# Nanobody substitutions against a DUF1858 protein

The target is the DUF1858 domain-containing protein from Schleiferilactobacillus.

Target sequence: MIQIKATTPVYDLVHAHPDIVGIMVDIGFTRIADPAVLNTVGHFVDLRKGARLMQISLAKVKQDFAKAGYEVVDNDQ

Starting nanobody, numbered sequentially along the chain: QLQLVESGGGLVQAGGSMRLSCAASRNSGIYEMGWHRQAPGKQRELVAKIEIGTPTYADSVKGRFTISRDNTKNTVYLQMNSLKVEDTAVYYCAAGTLTSLQDYWGQGTQVTVSS

Structure prediction before any mutation:
């Protein structure tokens, strides 16, 4: 599995791994597919902050990413 | 789905102050809230917004208007000071969410500045 950090800006995640856009949309982050939002908000939102804003657990986000071959690492526990 | 309800508009003399409020029906996924305005015969323009805690202002209102957000009440405020006749418009609350490709808009509240 590919490791990604929960605190890496979504902009950086998507540019390193473009398939992450589809994973995030499937989870419910529909707006991240909008390039204008990705190029602005995507620099300041990461998977931890996104989960908090969506009021969903980071554990659920980790499960959905694991199904797609990504291990989400959250080191600020 | 997401509903925005504005309040606080009305009539005020030039040089006066007014505070607008906008309550959102939920907070889930909201990354941006703000205010736009439309004067008679003009296009709708951004007045102020908060995007992930960072405020942005139109040049015409900088130093006079202040936007703030109370996340515990899902409410955004626009404090308008040193009002000018040119500030007369319908003021619309707007919100952007991570869950939708489109923005959400309130019904608008009239602000009238008399000289």

All structures and binding effects here are computed estimates, and none has been tested by experiment.

## G to V at position 29

The starting nanobody is the first parent, the design against which a substitution is judged. Its G29, in the CDR1 loop, forms a backbone-to-backbone hydrogen bond with target L53. Is it true that valine here would impair recognition of the target?

Prediction: True, recognition is expected to be severely impaired. No reliable binding pose emerges, so the parent stays. Glycine fits tight spaces and allows unusual backbone angles, and a branched side chain probably obstructs this close approach.

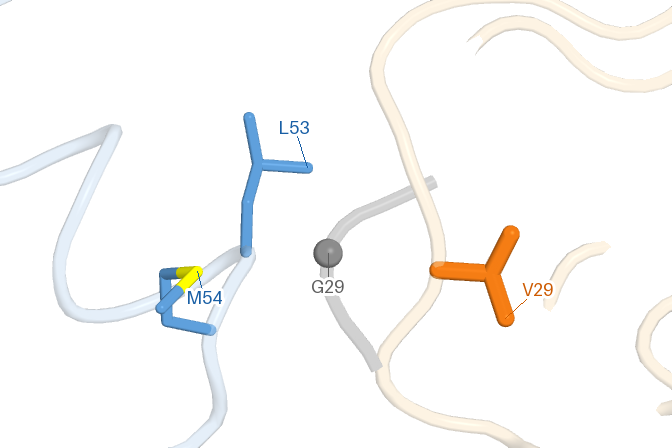
G to V at position 29, overlaid on the parent's pose, with the old residue in gray, the new in orange, and target L53 and M54 in blue. These views use one predicted model apiece and draw its polar contacts as dashes; the text goes by what most predictions agree on, which may be fewer bonds.

## I to F at position 30

Binder I30, also in CDR1, only grazes target L53. Does the phenylalanine variant bind more tightly than the parent does?

Prediction: No, it is predicted to bind far less tightly. It cannot be placed on the target with confidence and is dropped. Since isoleucine contributes so little direct contact, it may support the shape of the loop in a way that a bulky ring cannot.

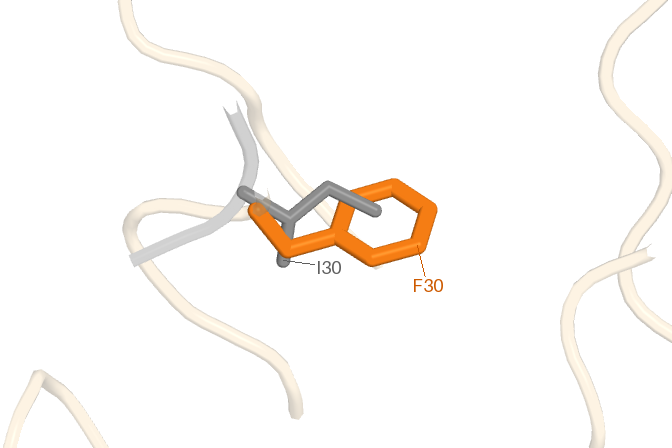
I to F at position 30, with no target residue near enough to be shown.

## G to L at position 29

Leucine replaces binder G29, whose backbone bonds to that of target L53. Would you classify this variant as affinity-enhancing, affinity-reducing or neutral?

Prediction: Strongly affinity-reducing in the model. There is no convincing complex, and glycine is kept. Leucine branches farther from the backbone than valine does, so the likely problem is added bulk or lost flexibility, wherever the branch lies.

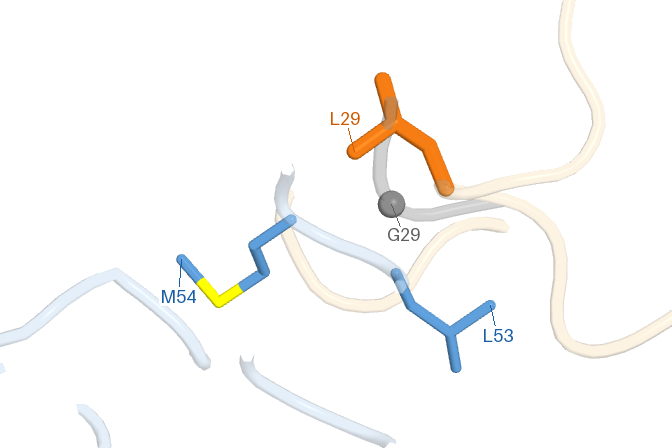
G to L at position 29, beside target L53 and M54.

## S to T at position 100

Binder S100, in CDR3, brushes target T30 and R31. Threonine keeps its hydroxyl and adds a methyl group. Is this a gain-of-affinity substitution?

Prediction: No, it sharply reduces predicted affinity. The design has no dependable pose, and the parent stands. Serine's faint contacts do not explain so large an effect, though the extra methyl may disturb the shape of CDR3.

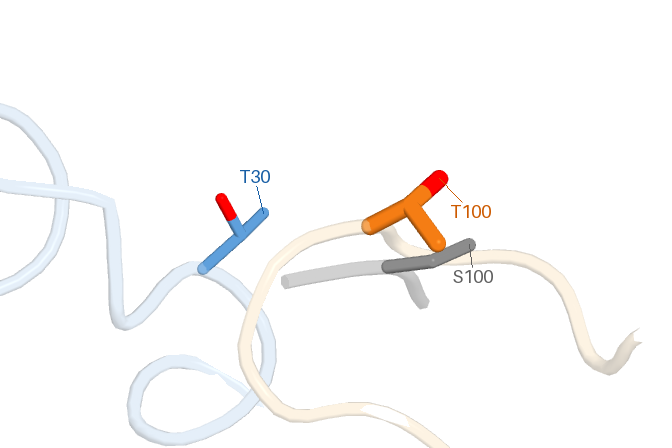
S to T at position 100, beside target T30.

## S to V at position 100

Valine puts a nonpolar branch where binder S100 lightly meets target T30 and R31. Is it true that this would impair recognition?

Prediction: True, modeled recognition is much poorer. Again no trustworthy pose is found, and serine remains. Valine and threonine have similar shapes, and both fare badly whether or not a hydroxyl is present, which suggests that size matters here.

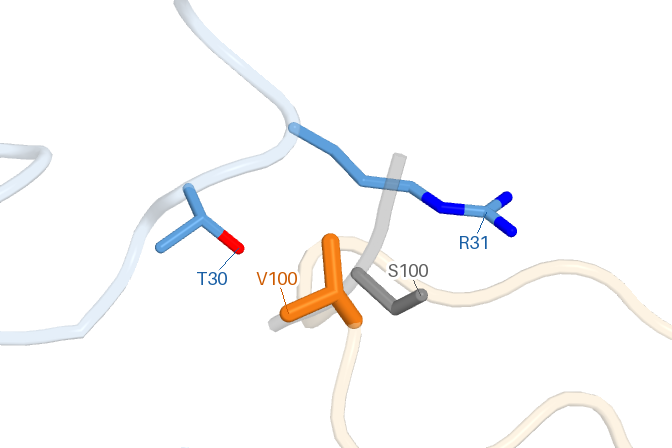
S to V at position 100, near target T30 and R31.

## I to L at position 52

Binder I52, in CDR2, makes marginal contact with target V41, V45 and L53. Does the leucine variant bind more tightly than the parent?

Prediction: Yes, it is expected to bind more tightly, and it becomes the new parent. Binder L52 rests against target V45. Leucine is the same size as isoleucine but branches one carbon farther out, which probably fits this hydrophobic patch better.

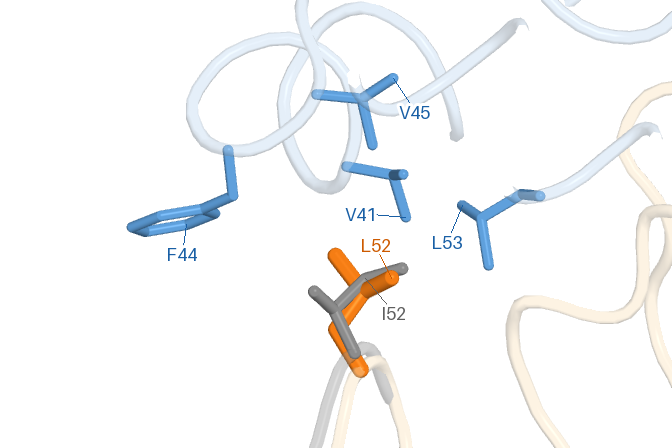
I to L at position 52, with target V41, F44, V45 and L53.

## L to V at position 101

In the parent, which now carries L52, the CDR3 residue L101 lies against target T30 and R31. Is the valine variant affinity-enhancing, affinity-reducing or neutral?

Prediction: Affinity-reducing, by a wide computed margin. No clear binding arrangement emerges, so leucine stays. Valine is still hydrophobic, but it may be too short to reach the nonpolar parts of those target residues.

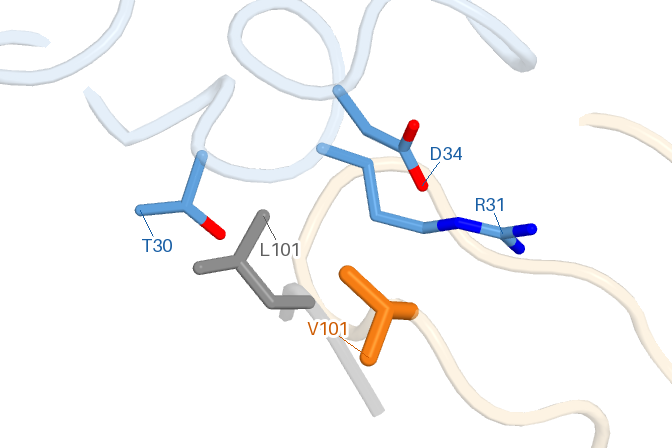
L to V at position 101, with target T30, R31 and D34.

## S to N at position 100

Asparagine brings a polar amide in place of binder S100, which just reaches target T30 and R31. Is this a gain-of-affinity substitution?

Prediction: No, predicted affinity falls steeply. The design lacks a reliable pose and is set aside. Unlike threonine and valine, asparagine does not branch next to the backbone, so the simplest shared explanation is that all three are larger than serine.

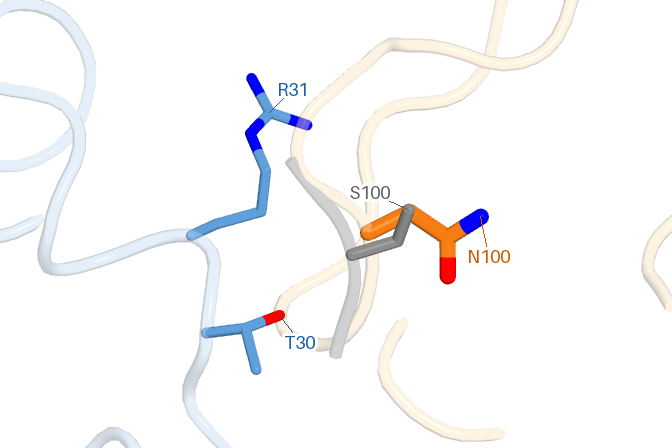
S to N at position 100, near target T30 and R31.

## L to T at position 101

Threonine is shorter and more polar than binder L101, which leans on target T30 and R31. Is it true that the exchange would impair recognition?

Prediction: True, recognition is predicted to suffer greatly. The nanobody cannot be positioned with confidence, and the parent is kept. As with valine, loss of leucine's reach is a plausible cause.

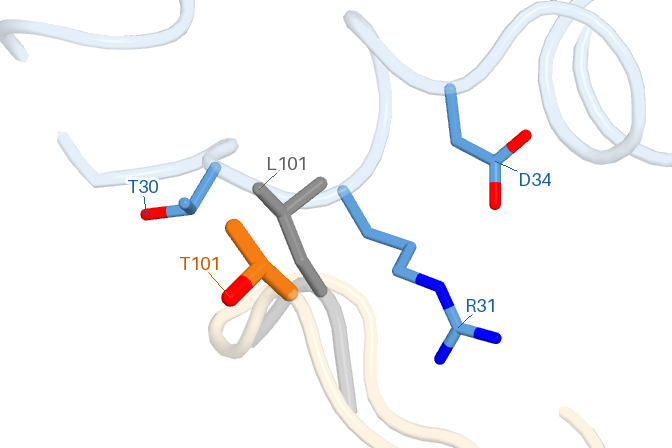
L to T at position 101, with target T30, R31 and D34.

## E to L at position 51

Binder E51, in CDR2, sits against target V41. Does a variant with leucine here bind more tightly than the parent?

Prediction: Yes, modeled binding is tighter, and the new parent carries both L51 and L52. Binder L51 keeps the contact with target V41, while binder Y31 loses its packing against target V37. The improvement probably comes from better-matched chemistry: holding a charged glutamate against valine can cost it favorable interactions with water, whereas leucine benefits from being buried.

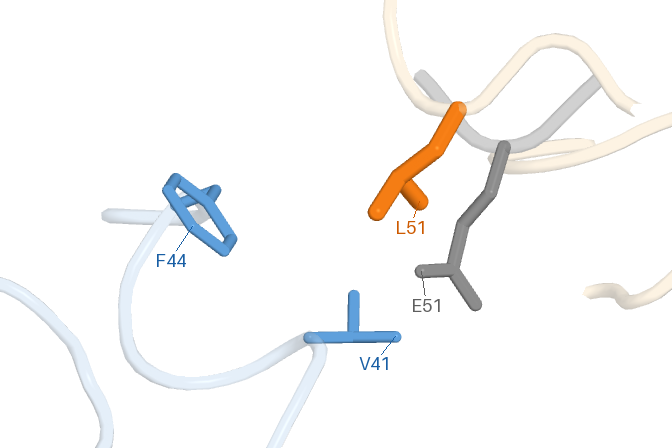
E to L at position 51, beside target V41 and F44.

## G to V at position 29, alongside L51 and L52

With CDR2 altered, binder G29 still shares a backbone hydrogen bond with target L53. In this setting, is valine affinity-enhancing, affinity-reducing or neutral?

Prediction: Strongly affinity-reducing, as computed before. No credible pose appears, and glycine stays. Better packing in CDR2 apparently cannot make up for a poor fit in CDR1.

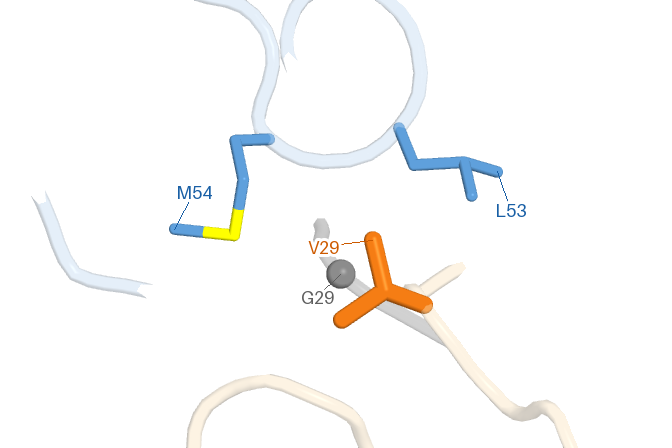
G to V at position 29, near target L53 and M54.

## L to T at position 101, alongside L51 and L52

In the current parent, L101 packs against target T30. Is threonine a gain-of-affinity substitution in this background?

Prediction: No, it reduces predicted affinity, and leucine is retained. The drop is less severe this time and a pose is obtained, in which binder T101 only skims target T30 and R31. That supports the idea that a short side chain cannot fill this space.

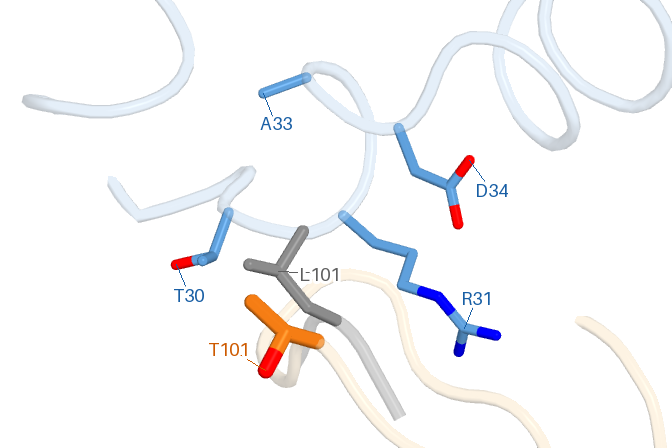
L to T at position 101, with target T30, R31, A33 and D34.

## Y to Q at position 31

Binder Y31, in CDR1, hydrogen-bonds to target R31 and rests on target V41. Is it true that glutamine would impair recognition?

Prediction: True, recognition is expected to be far weaker. The design yields no dependable complex and is dropped. Glutamine can form hydrogen bonds, but it probably cannot replace a rigid ring that both covers a hydrophobic surface and holds a polar group in position.

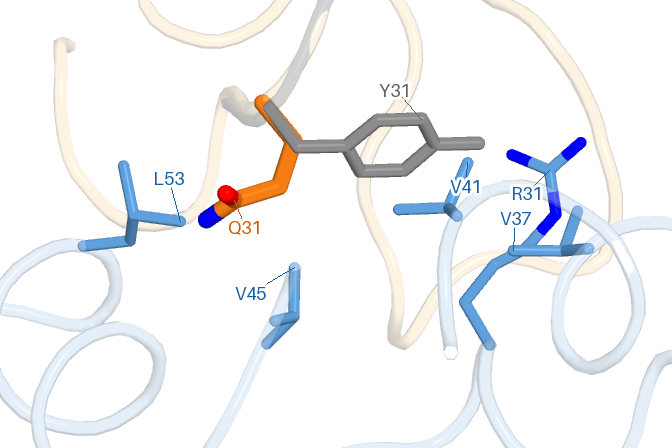
Y to Q at position 31, overlaid on the parent's pose, with target R31, V37, V41, V45 and L53.

## L to V at position 98

Binder L98, in CDR3, nestles against target F29, L53 and M54, while its backbone bonds to the backbone of target T30 and R31. Does the valine variant bind more tightly than the parent?

Prediction: No, it is predicted to bind less tightly, so leucine stays. Binder V98 preserves the backbone bonds and the packing against target F29 and L53, but loses target M54. Binder S28 also loses its hydrogen bond to that methionine's backbone. The shorter side chain seems to fill the hydrophobic site only partly.

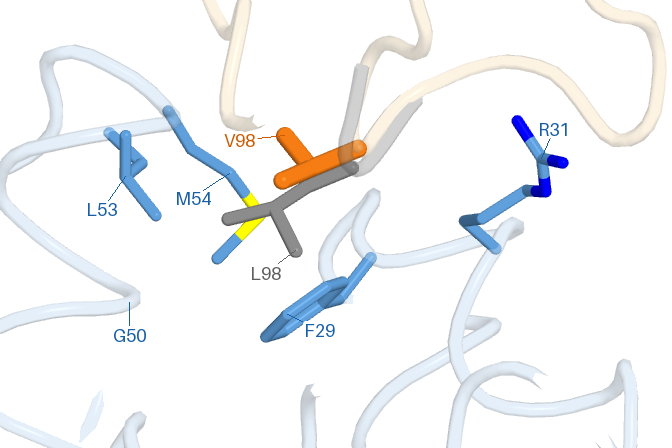
L to V at position 98, with target F29, R31, G50, L53 and M54.

## S to H at position 100

Histidine introduces a ring where binder S100 has only glancing contact with target T30 and R31. Is this variant affinity-enhancing, affinity-reducing or neutral?

Prediction: Heavily affinity-reducing in the model, and serine is kept. New hydrogen bonds involving backbone atoms link binder H100 to target T30 and R31, binder T97 to target R31, and binder T99 to target T30. Binder L51 also gains contact with target F44.

However, binder Y31 loses its bond to target R31, and binder L101 its packing against target T30. The contacts alone do not explain so large a drop, but a bigger residue may force an unfavorable rearrangement.

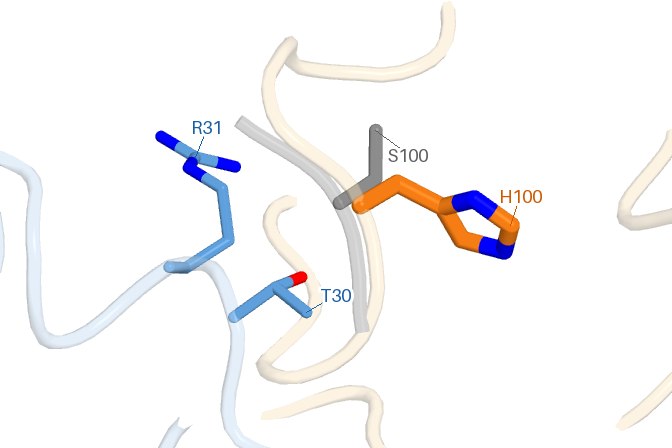
S to H at position 100, near target T30 and R31.

## T to S at position 99

Binder T99, in CDR3, lies against target M54. Serine removes its methyl group and keeps the hydroxyl. Is this a gain-of-affinity substitution?

Prediction: Yes, predicted affinity improves, and S99 joins L51 and L52 in the parent. Binder S99 still meets target M54 and adds a backbone hydrogen bond with target T30. Binder L52 also regains packing against target V45, which had lapsed in the previous parent. Removing the branch may let CDR3 settle more closely on the target.

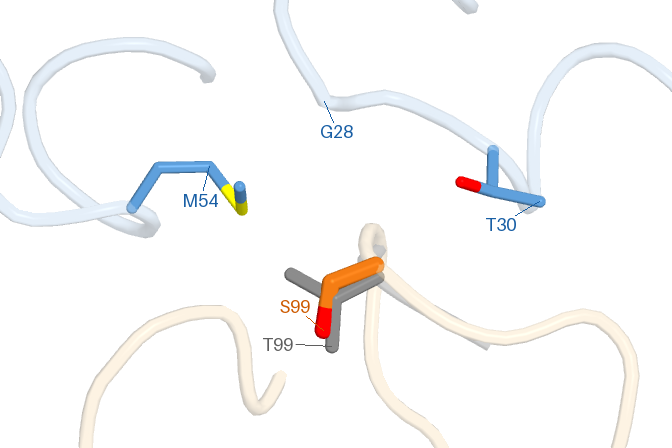
T to S at position 99, with target G28, T30 and M54.

## S to D at position 99

Aspartate places a negative charge at binder S99, which contacts target M54 and has the backbone bond with target T30. Is it true that this would impair recognition?

Prediction: Not true; modeled recognition stays about the same. Without a clear gain, serine is retained. Binder D99 keeps the contact with target M54 but loses the bond to target T30, so that bond alone is unlikely to explain serine's advantage over threonine. Serine and aspartate both lack threonine's branch next to the backbone, which may matter more.

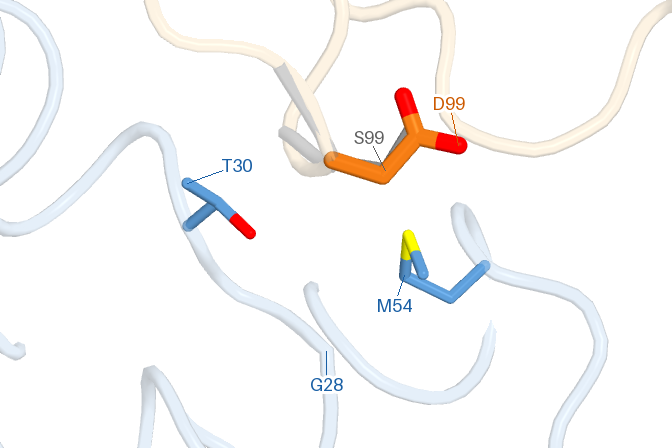
S to D at position 99, with target G28, T30 and M54.

## G to S at position 29

Serine adds a small polar side chain at binder G29, the backbone partner of target L53. Does this variant bind more tightly than the parent?

Prediction: No, it is expected to bind less tightly, and glycine stays. Binder S29 keeps the backbone bond and gains contact with target M54. Meanwhile, binder L98 loses its packing against that methionine, and binder L52 against target V45. Serine is less damaging than valine or leucine, but even this side chain seems to shift the interface.

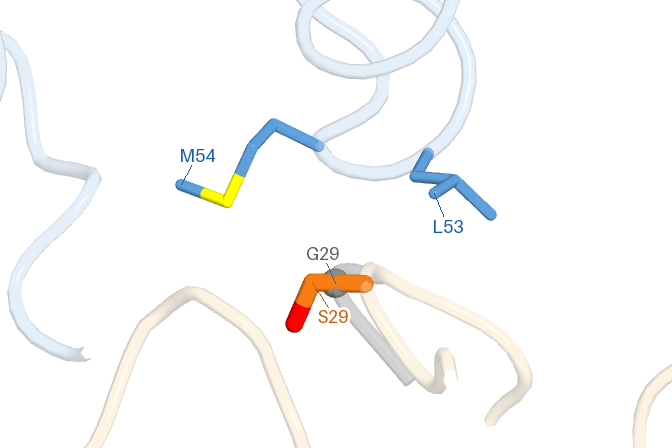
G to S at position 29, beside target L53 and M54.

## L to S at position 98

Serine replaces binder L98, which fits against target F29, L53 and M54 and pairs its backbone with target T30 and R31. Is the variant affinity-enhancing, affinity-reducing or neutral?

Prediction: Affinity-reducing, with a large computed loss. No reliable pose remains, and the parent stands. The decline from leucine to valine to serine suggests that this site needs hydrophobic bulk as well as backbone hydrogen bonds.

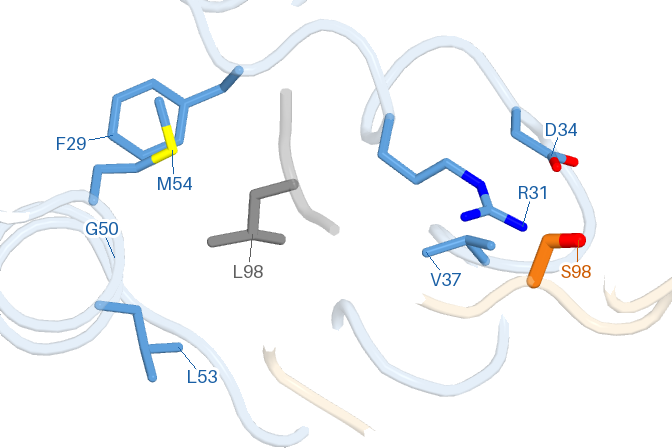
L to S at position 98, overlaid on the parent's pose, with target F29, R31, D34, V37, G50, L53 and M54.

## The resulting design and what the target favors

The best design combines E to L at position 51, I to L at position 52 and T to S at position 99. It is predicted to bind far better than the starting nanobody, although confidence in its modeled interface is moderate.

Final sequence: QLQLVESGGGLVQAGGSMRLSCAASRNSGIYEMGWHRQAPGKQRELVAKILLGTPTYADSVKGRFTISRDNTKNTVYLQMNSLKVEDTAVYYCAAGTLSSLQDYWGQGTQVTVSS

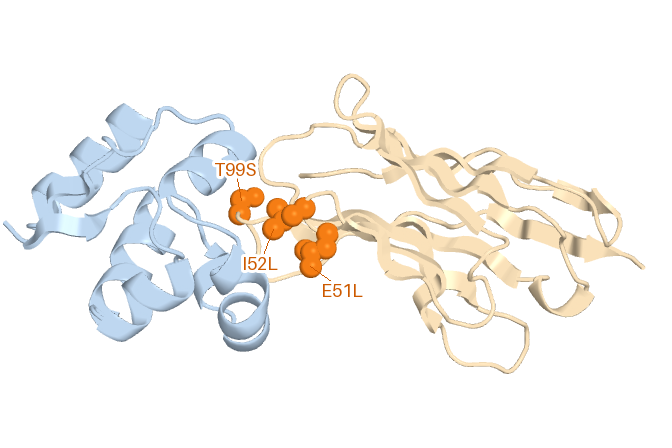
The whole final complex, with the target in pale blue, the binder in pale orange and the side chains that differ from the start as orange spheres.

The predictions favor hydrophobic side chains with enough reach. In CDR3, binder L98 covers target F29, L53 and M54 while bonding to the backbone of target T30 and R31, and binder L101 rests on target T30, A33 and D34. In CDR2, leucine is preferred at positions 51 and 52, near the patch formed by target V41, F44 and V45. Binder L52 meets the latter two in the final model, although L51 is not among its main contacts.

Polar side-chain interactions center on target R31. It forms a hydrogen bond with binder Y31, which also covers target V41, and a salt bridge with binder D103, a position that is never varied here.

Elsewhere on the binder, small residues are favored: glycine at 29 for the backbone bond to target L53, serine at 100, and serine at 99, where aspartate does about as well. The predictions argue against enlarging binder positions 29, 30 or 100, shortening the leucines at 98 or 101, and trading the ring of Y31 for glutamine. They also suggest caution with residues that make little contact, such as binder I30 and S100, which may hold the loops in the shape this target needs.